Fitting a minibinder to the loops of NosL

How does a small protein hold on to a surface built largely from loops, where charged groups lie among methionines and aromatic rings? Covering nonpolar side chains is favorable, but taking a charge out of water is costly unless it finds a partner. That was the problem posed by our target, the nitrous oxide reductase accessory protein NosL from Haloferacaceae.

The target sequence: MPTSLSRRRLVVAAGALTVGLAGCTGGDGDATPTATPTSTTARTDPAPVPAEASCAVCNMVPANFPDYNAQLTVEAGDRVFFCSSGCFGAYYVDPGHFEPSHEGTTFAGLWVHDHETKELIDARSAWFVRETNADRVDDPMQRNPLPFADRADAEAYVAGYDDLSEADILRLDDFDTDLATFYRGRFFE

The starting minibinder, 66 residues long: QRYFAGPTLEEARIGYEYFRDALRGLKERYPTPGARRTPLFLRKRRKYEIYLEAAYEALLEALREQ

The predicted pose of the binder on its target:
């Protein structure tokens, strides 16, 4: 079987299983289960960002970006954190590139922060502005698609700048390889 | 639920190069001494320098774990 040339360290944290079955003979080879962070939050709900989680794309620490971080869950049970919506978008478009076991996966929950209110919102219901100017915003990384809970807020944002228009207002379903490459192409090389 | 913690060597290298290149790009957008005295430039440079330092430390950690 082909194997990934590079693997992110995965913290095994099925808490109830690891507490009750630590030291069982079995398939999980994690030797230090008691120090492993866990999440018991349902896959369809956002969880607090663990202090030690790494962004699955850029490796920064999402807990350092409380106004901008993002997260998702896959149906297979993993939760994935991101420093920003651009890293979230890259993973959403091509999860198998960053984690081979997520190739072809479906997602259970998806959350980003509204750019204006800084509240965590459902990414499937969000409107994203295709921001291109690295100097215009103070979010992590150089550029990100800017999430808004309400289309009207995205419309007001693009109306404020000559280089943006309603054509730059996207839905999650509009995210594709071109968008991911525009924001995070460096992480696909 | 599982989640990612800590870098791989490949991810750490790409992250380091990303912020190195981001800092270079910032300097190209602000090419004159006067532009480099603006509050926006100084704040962006400090941010990118902090991230570059963090990326370098992650790279050193990943190399140690080889």
């Amino acid at each position: 079987m082909p194997t990934s040339l590079s693997r992110r360290r995965l913290v095994v944290a099925a808490g109830a299983l690891t507490v009750g079955l630590a030291g069982c003979t079995g398939g999980d080879g994690d030797a230090t289960p008691t120090a492993t962070p866990t999440s018991t939050t349902a896959r369809t709900d956002p969880a607090p960002v663990p202090a030690e989680a790494s962004c699955a794309v850029c490796n920064m620490v999402p807990a350092n970006f409380p106004d901008y971080n993002a997260q998702l869950t896959v149906e297979a049970g993993d939760r994935v954190f991101f420093c920003s919506s651009g890293c979230f978008g890259a993973y959403y478009v091509d999860p198998g590139h960053f984690e081979p076991s997520h190739e072809g996966t479906t997602f259970a929950g998806l959350w980003v922060h509204d750019h204006e209110t800084k509240e965590l919102i459902d990414a499937r219901s969000a409107w994203f502005v295709r921001e291109t100017n690295a100097d215009r915003v103070d979010d992590p990384m150089q550029r990100n698609p800017l999430p808004f809970a309400d289309r009207a807020d995205a419309e007001a944002y693009v109306a404020g700048y000559d280089d943006l228009s309603e054509a730059d207002i996207l839905r999650l379903d509009d995210f594709d390889t071109d968008l991911a490459t525009f924001y995070r192409g460096r992480f696909f090389e | 639920q599982r989640y990612f913690a800590g870098p791989t060597l490949e991810e750490a290298r790409i992250g380091y190069e990303y912020f190195r290149d981001a800092l270079r790009g910032l300097k190209e957008r602000y090419p004159t001494p006067g532009a480099r005295r603006t509050p926006l430039f100084l704040r962006k440079r400090r941010k990118y320098e902090i991230y570059l330092e963090a990326a370098y430390e992650a790279l050193l950690e990943a190399l140690r774990e080889q």

All structures here were predicted, and every binding outcome was computed from them rather than measured. In each trial, a script made several swaps in the incumbent, the best binder so far, so no swap was ever tested alone.

Trial 1 was Y18Q+R29N, both in the binder's first helix. Tyr18 lay against the target's Met141, Arg186 and Phe187, and Arg29 formed a salt bridge with target Asp135. Once these swaps were made, the binder was predicted to bind far more loosely. It could not be placed reliably, but losing both an aromatic surface and a charge pair was a plausible cause.

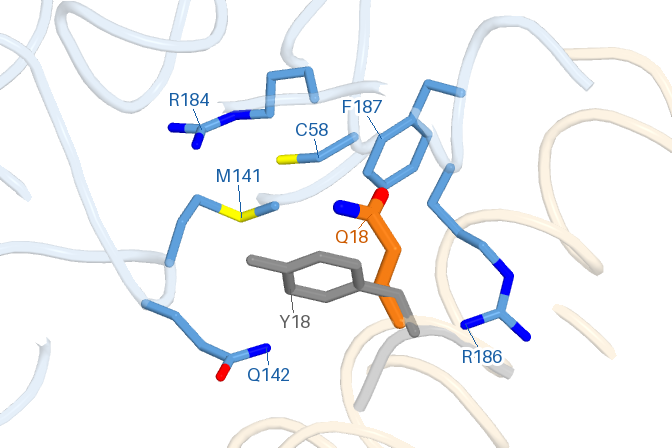
Y18Q, laid onto the incumbent's pose, with the old side chain gray, the new one orange and target residues including Met141, Arg186 and Phe187 blue. Throughout, dashed lines are the polar contacts of just the one model drawn; the text counts only contacts that most of the models share.

Trial 2 was F4E+T8L+I14F. In the binder's opening loop, Phe4 nestled among target residues including Leu10, Val80, Tyr91 and Glu99, and Thr8 touched target Arg8. Ile14, in the first helix, met target Arg186 and Phe187. Predicted binding trailed the incumbent's by a wide margin. No dependable pose emerged, though a carboxylate may have been ill suited to the ring's partly greasy surroundings.

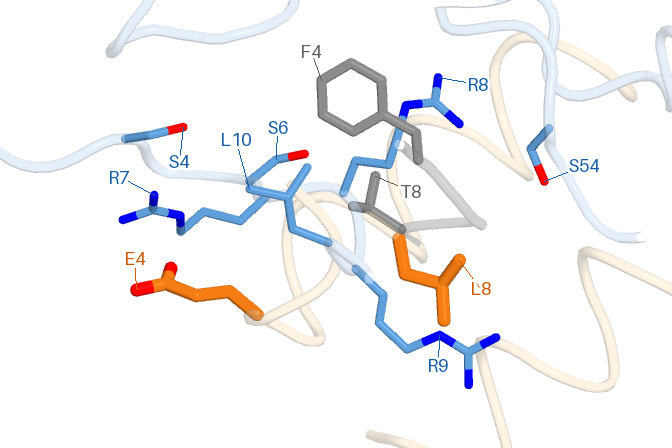
F4E+T8L, laid onto the incumbent's pose, with target Arg8, Leu10 and Ser54.

Trial 3, R2Q+K47S, replaced two salt-bridging residues: the opening loop's Arg2, paired with target Asp78, and the third helix's Lys47, paired with target Asp138. The modelled interaction lost strength against the incumbent. The new contacts were uncertain, but neither neutral replacement could supply a charge pair, which may have been the cost.

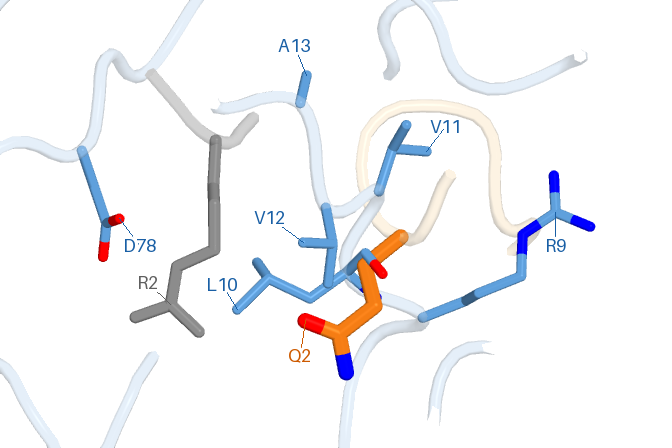
R2Q, laid onto the incumbent's pose, with target Leu10, Val12 and Asp78.

Trial 4 was A5F+Y18F+Y51N. The binder's Ala5 touched target Glu52, Tyr18 covered the target patch around Met141, and Tyr51, in the third helix, rested on target Met60 and Phe65. The binder was now expected to bind much less readily. With no trustworthy pose, the blame could lie with added bulk at position 5, the missing hydroxyl at 18 or the missing ring at 51.

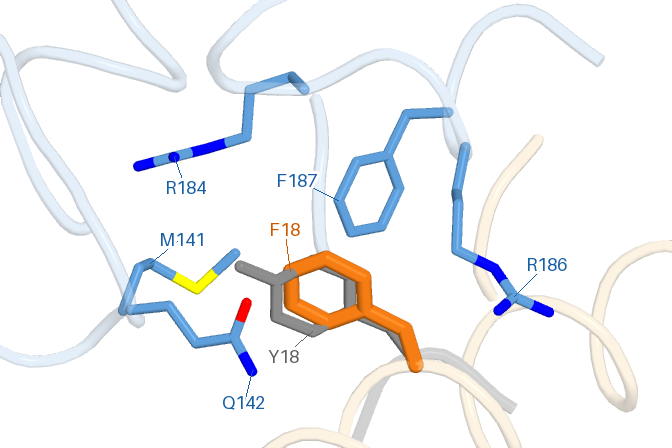
Y18F with target Met141, Gln142, Arg186 and Phe187.

Trial 5 was I14Y+D21L+Y48M. The binder's Ile14 leaned on target Arg186, with which Asp21 formed a salt bridge, while Tyr48 only grazed target Gln142. With these swaps, computed affinity fell sharply. The binder's placement was unresolved; perhaps the arginine was both crowded and deprived of its partner.

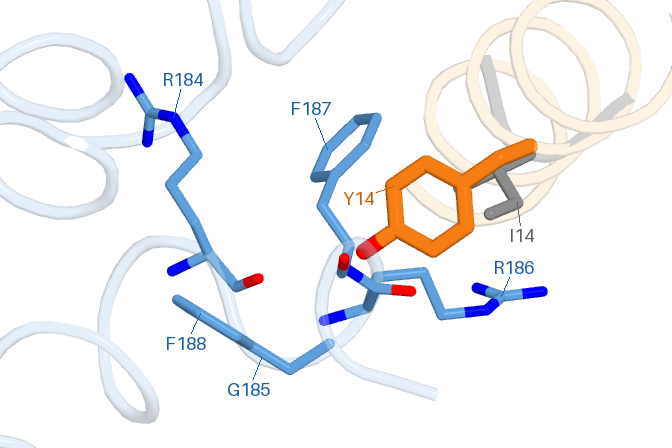
I14Y, laid onto the incumbent's pose, with target Arg186 and Phe187.

Trial 6, F4V+Y18I+D21P, replaced the binder's rings at target Val80 and Met141, along with its acid at target Arg186. Afterwards, the model suggested, it likely bound more loosely. There was no clear pose to inspect, but the smaller side chains offered less surface, and proline may have distorted the first helix.

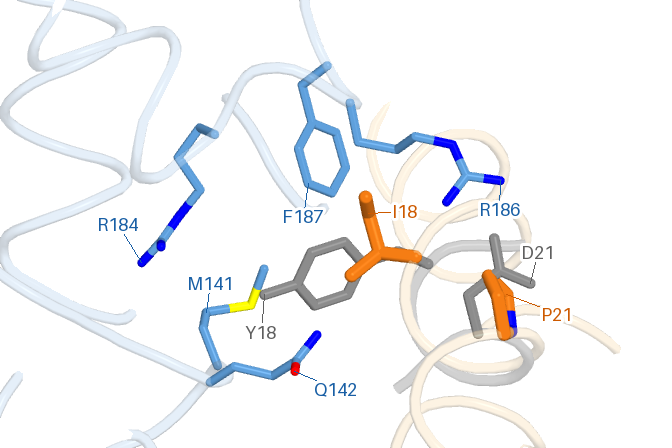
Y18I+D21P, laid onto the incumbent's pose, with target Met141, Arg186 and Phe187.

Trial 7 was L40E+L59Y, in the binder's third helix. Leu40 brushed target Asp135, and Leu59 had no lasting contact. With both swaps in place, the binder was predicted to bind about as before, and the incumbent stayed. Binder Glu40 sat near the like charge of target Asp135, and Tyr59 found no steady partner. Elsewhere, binder Tyr30 lost its hydrogen bond to that aspartate, and Arg2 left target Leu10. Perhaps water softened the repulsion at this edge of the interface.

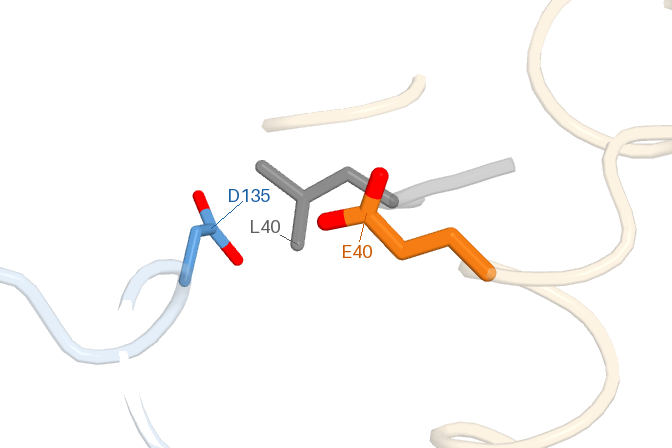
L40E with target Asp135.

Trial 8 was F4H+Y30E+A58F. The binder's Phe4 lay by target Val80 and Tyr91, its loop residue Tyr30 hydrogen-bonded to target Asp135, and Ala58 made no regular contact. Predicted binding fell short of the incumbent's. The pose was uncertain, but a more polar ring at 4, or an acid facing an acid at 30, could have been responsible.

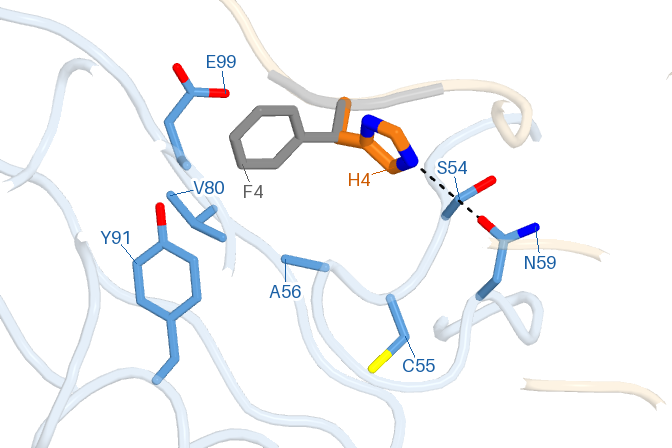
F4H with target Ala56, Val80, Tyr91 and Glu99.

Trial 9, E11K+R29L+K47Q, changed the binder residues that formed salt bridges with target Arg8, Asp135 and Asp138, respectively. The modelled interaction was weaker than the incumbent's. No convincing pose appeared, though reversing one charge and removing two plausibly spoiled the electrostatic match. The starting design remained the incumbent.

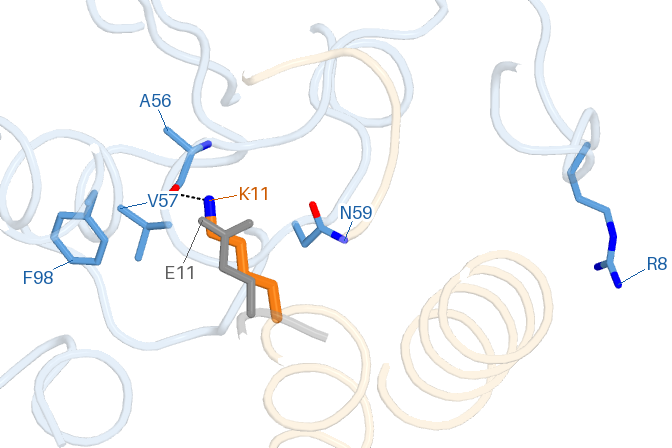
E11K with target Arg8, Asn59 and Phe98.

Trial 10 was Q1M+E17D+Y30H. The binder's Gln1 hydrogen-bonded to target Arg79 and the backbones of Ala13 and Thr41. Its Glu17, in the first helix, skimmed target Arg186, and Tyr30 bonded to target Asp135. The binder was now expected to bind far more readily, and it became the incumbent.

Binder Met1 kept the backbone bond to target Ala13 and settled against Ala47, Arg79 and Phe81. Binder His30 preserved the hydrogen bond to the aspartate, while Asp17 hardly reached the arginine. Elsewhere, Leu40 closed on target Asp135, Phe4 exchanged some neighbors, and Lys47 lost its salt bridge. Methionine's nonpolar packing may have helped, but these contacts did not fully explain so large a gain.

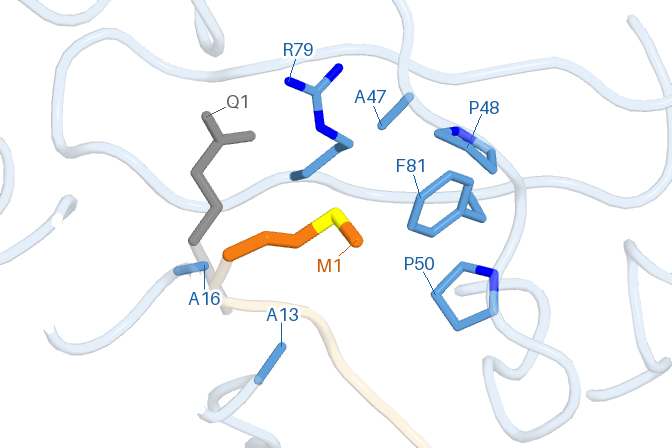
Q1M with target Ala13, Ala47, Arg79 and Phe81.

Trial 11 was P7V+D17E, which returned position 17 to glutamate. In the opening loop, Pro7 touched target Asn59, while Asp17 sat at the fringe of target Arg186. With these swaps, computed affinity rose greatly, and both were carried forward.

Binder Val7 still touched the asparagine, and Glu17 now made a salt bridge with the arginine. The pose also shifted: the opening loop left target Leu10, Val12 and Ala13 for Met60 and Asn64. Glutamate had made no such bridge in the starting design, so its extra reach was not the whole explanation. Removing proline may have freed the loop and allowed a pose in which that reach was useful.

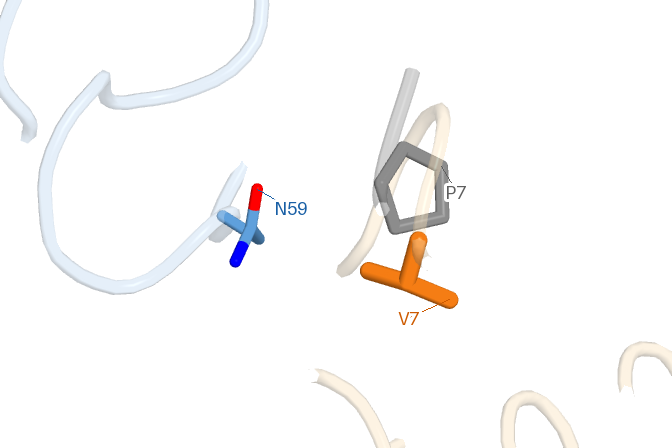
P7V with target Asn59.

Trial 12 was R2Y+E17F+R29V. The binder's Arg2 backbone now hydrogen-bonded to target Asn64, while Glu17 and Arg29 bridged to target Arg186 and Asp135. After these swaps, the predicted hold was far looser. In a shifted pose, binder Tyr2 kept the backbone bond, Phe17 merely leaned on the arginine, and Val29 had no stable contact. Losing both charge pairs was a likely reason.

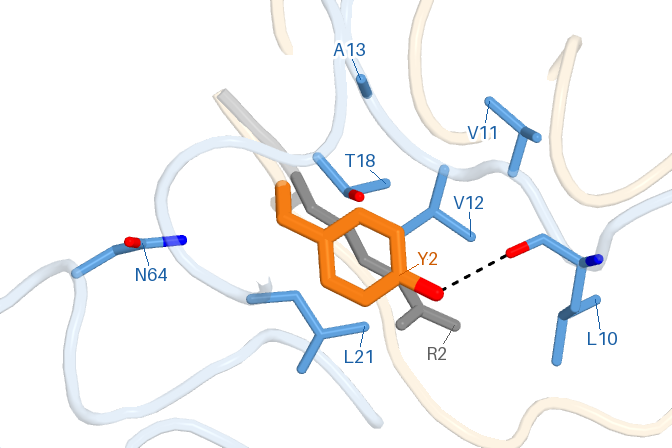
R2Y, with the incumbent laid onto the new pose, and target Leu10, Val12 and Asn64.

Trial 13 was E11W+D21S+K44E. The binder's Glu11 touched target Asn59, Asp21 paired with target Arg186, and Lys44, in the third helix, hydrogen-bonded to the backbone of target Ala134 and Val137. Once altered, the binder was predicted to bind much less tightly. Its Trp11 reached target Phe187, Ser21 offered the arginine only a hydrogen bond, and Glu17 lost its bridge too. Binder Glu44 faced target Asp135 and Asp138, so repulsion probably compounded the lost pairing.

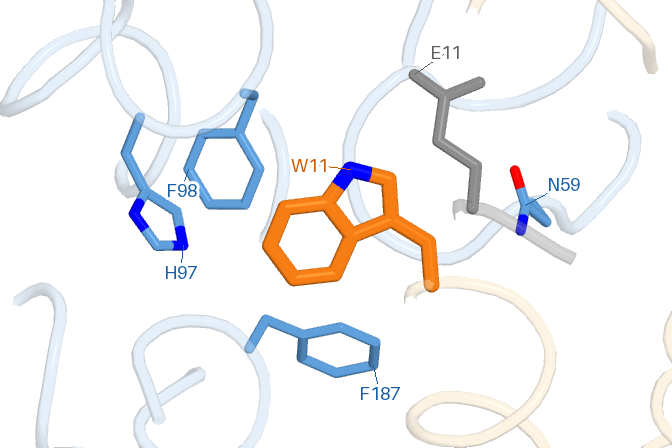
E11W with target Asn59, Phe98 and Phe187.

Trial 14 was V7Y+Y18S+L40N. The binder's Val7 met target Asn59, Leu40 met target Asp135, and Tyr18 spanned target Met141, Gln142, Arg186 and Phe187. Predicted binding lagged far behind the incumbent's. Binder Tyr7 kept its contact, but Ser18 and Asn40 scarcely reached the target. New backbone hydrogen bonds from the opening loop apparently could not repay the lost packing.

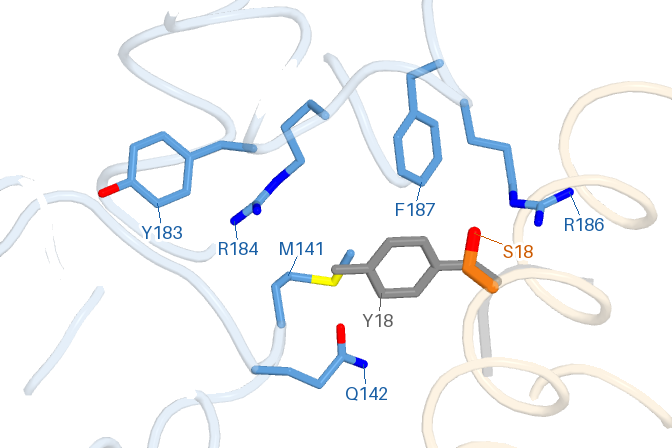
Y18S with target Met141, Gln142, Arg186 and Phe187.

Trial 15 was F4S+L40H. The binder's Phe4 now rested on target Asn59 and Met60, and Leu40 on target Asp135. The modelled interaction lost a great deal of strength against the incumbent. Binder His40 still touched the aspartate, but Ser4 held nothing steadily, and the pose moved, releasing the binder's first residues from target Val61 and Asn64. This suggested that the ring had helped anchor the loop.

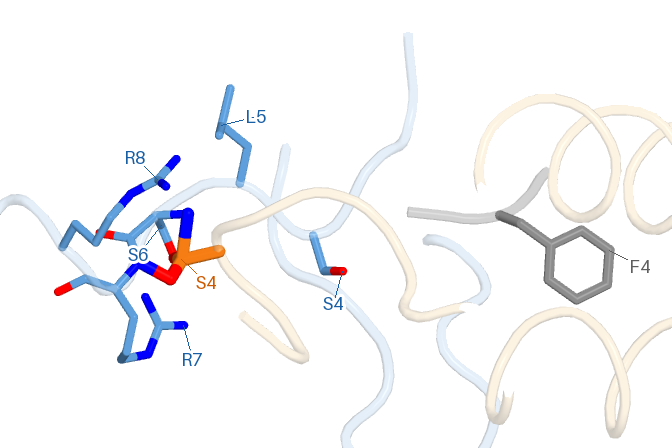
F4S, with the incumbent laid onto the new pose, and target residues Ser4 through Arg8.

The best design overall came from trial 11. It differed from the start by Q1M+P7V+Y30H and was predicted to bind far more tightly.

Its sequence: MRYFAGVTLEEARIGYEYFRDALRGLKERHPTPGARRTPLFLRKRRKYEIYLEAAYEALLEALREQ

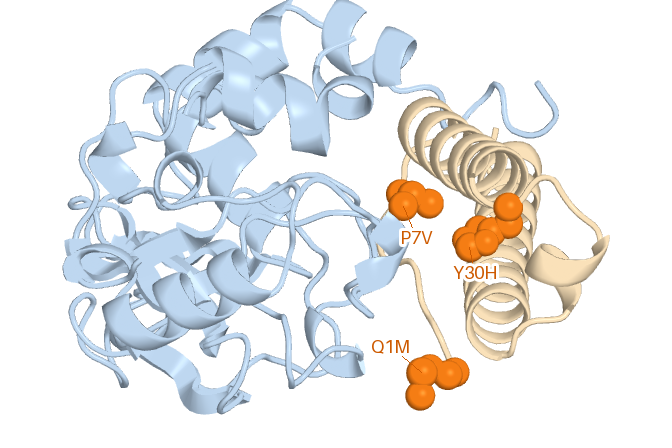
The final complex, with NosL pale blue, the binder pale orange and the side chains changed by Q1M+P7V+Y30H as orange spheres.

So what did this target want? With the caution that swaps always came in groups, the predictions favored substantial nonpolar side chains over its greasy patches. The binder's Tyr3, Phe4, Phe19 and Tyr51 gathered around target Met60, while Ile14 and Tyr18 covered target Arg186 and Phe187. The favored opening loop carried methionine at 1 and valine at 7, and made backbone hydrogen bonds to target Asn59, Val61 and Asn64.

The predictions also favored matched charges: binder Glu17 and Asp21 for target Arg186, and binder Arg29, Lys44 and Lys47 for the acidic stretch around target Asp135 and Asp138, with histidine at binder position 30 providing a hydrogen bond. Binder positions 40 and 59 tolerated change in the starting design. The combinations to avoid, by these predictions, were those that replaced the binder's Phe4 or Tyr18, stripped the acids facing target Arg186, or removed or reversed the positive charges facing the target's aspartates.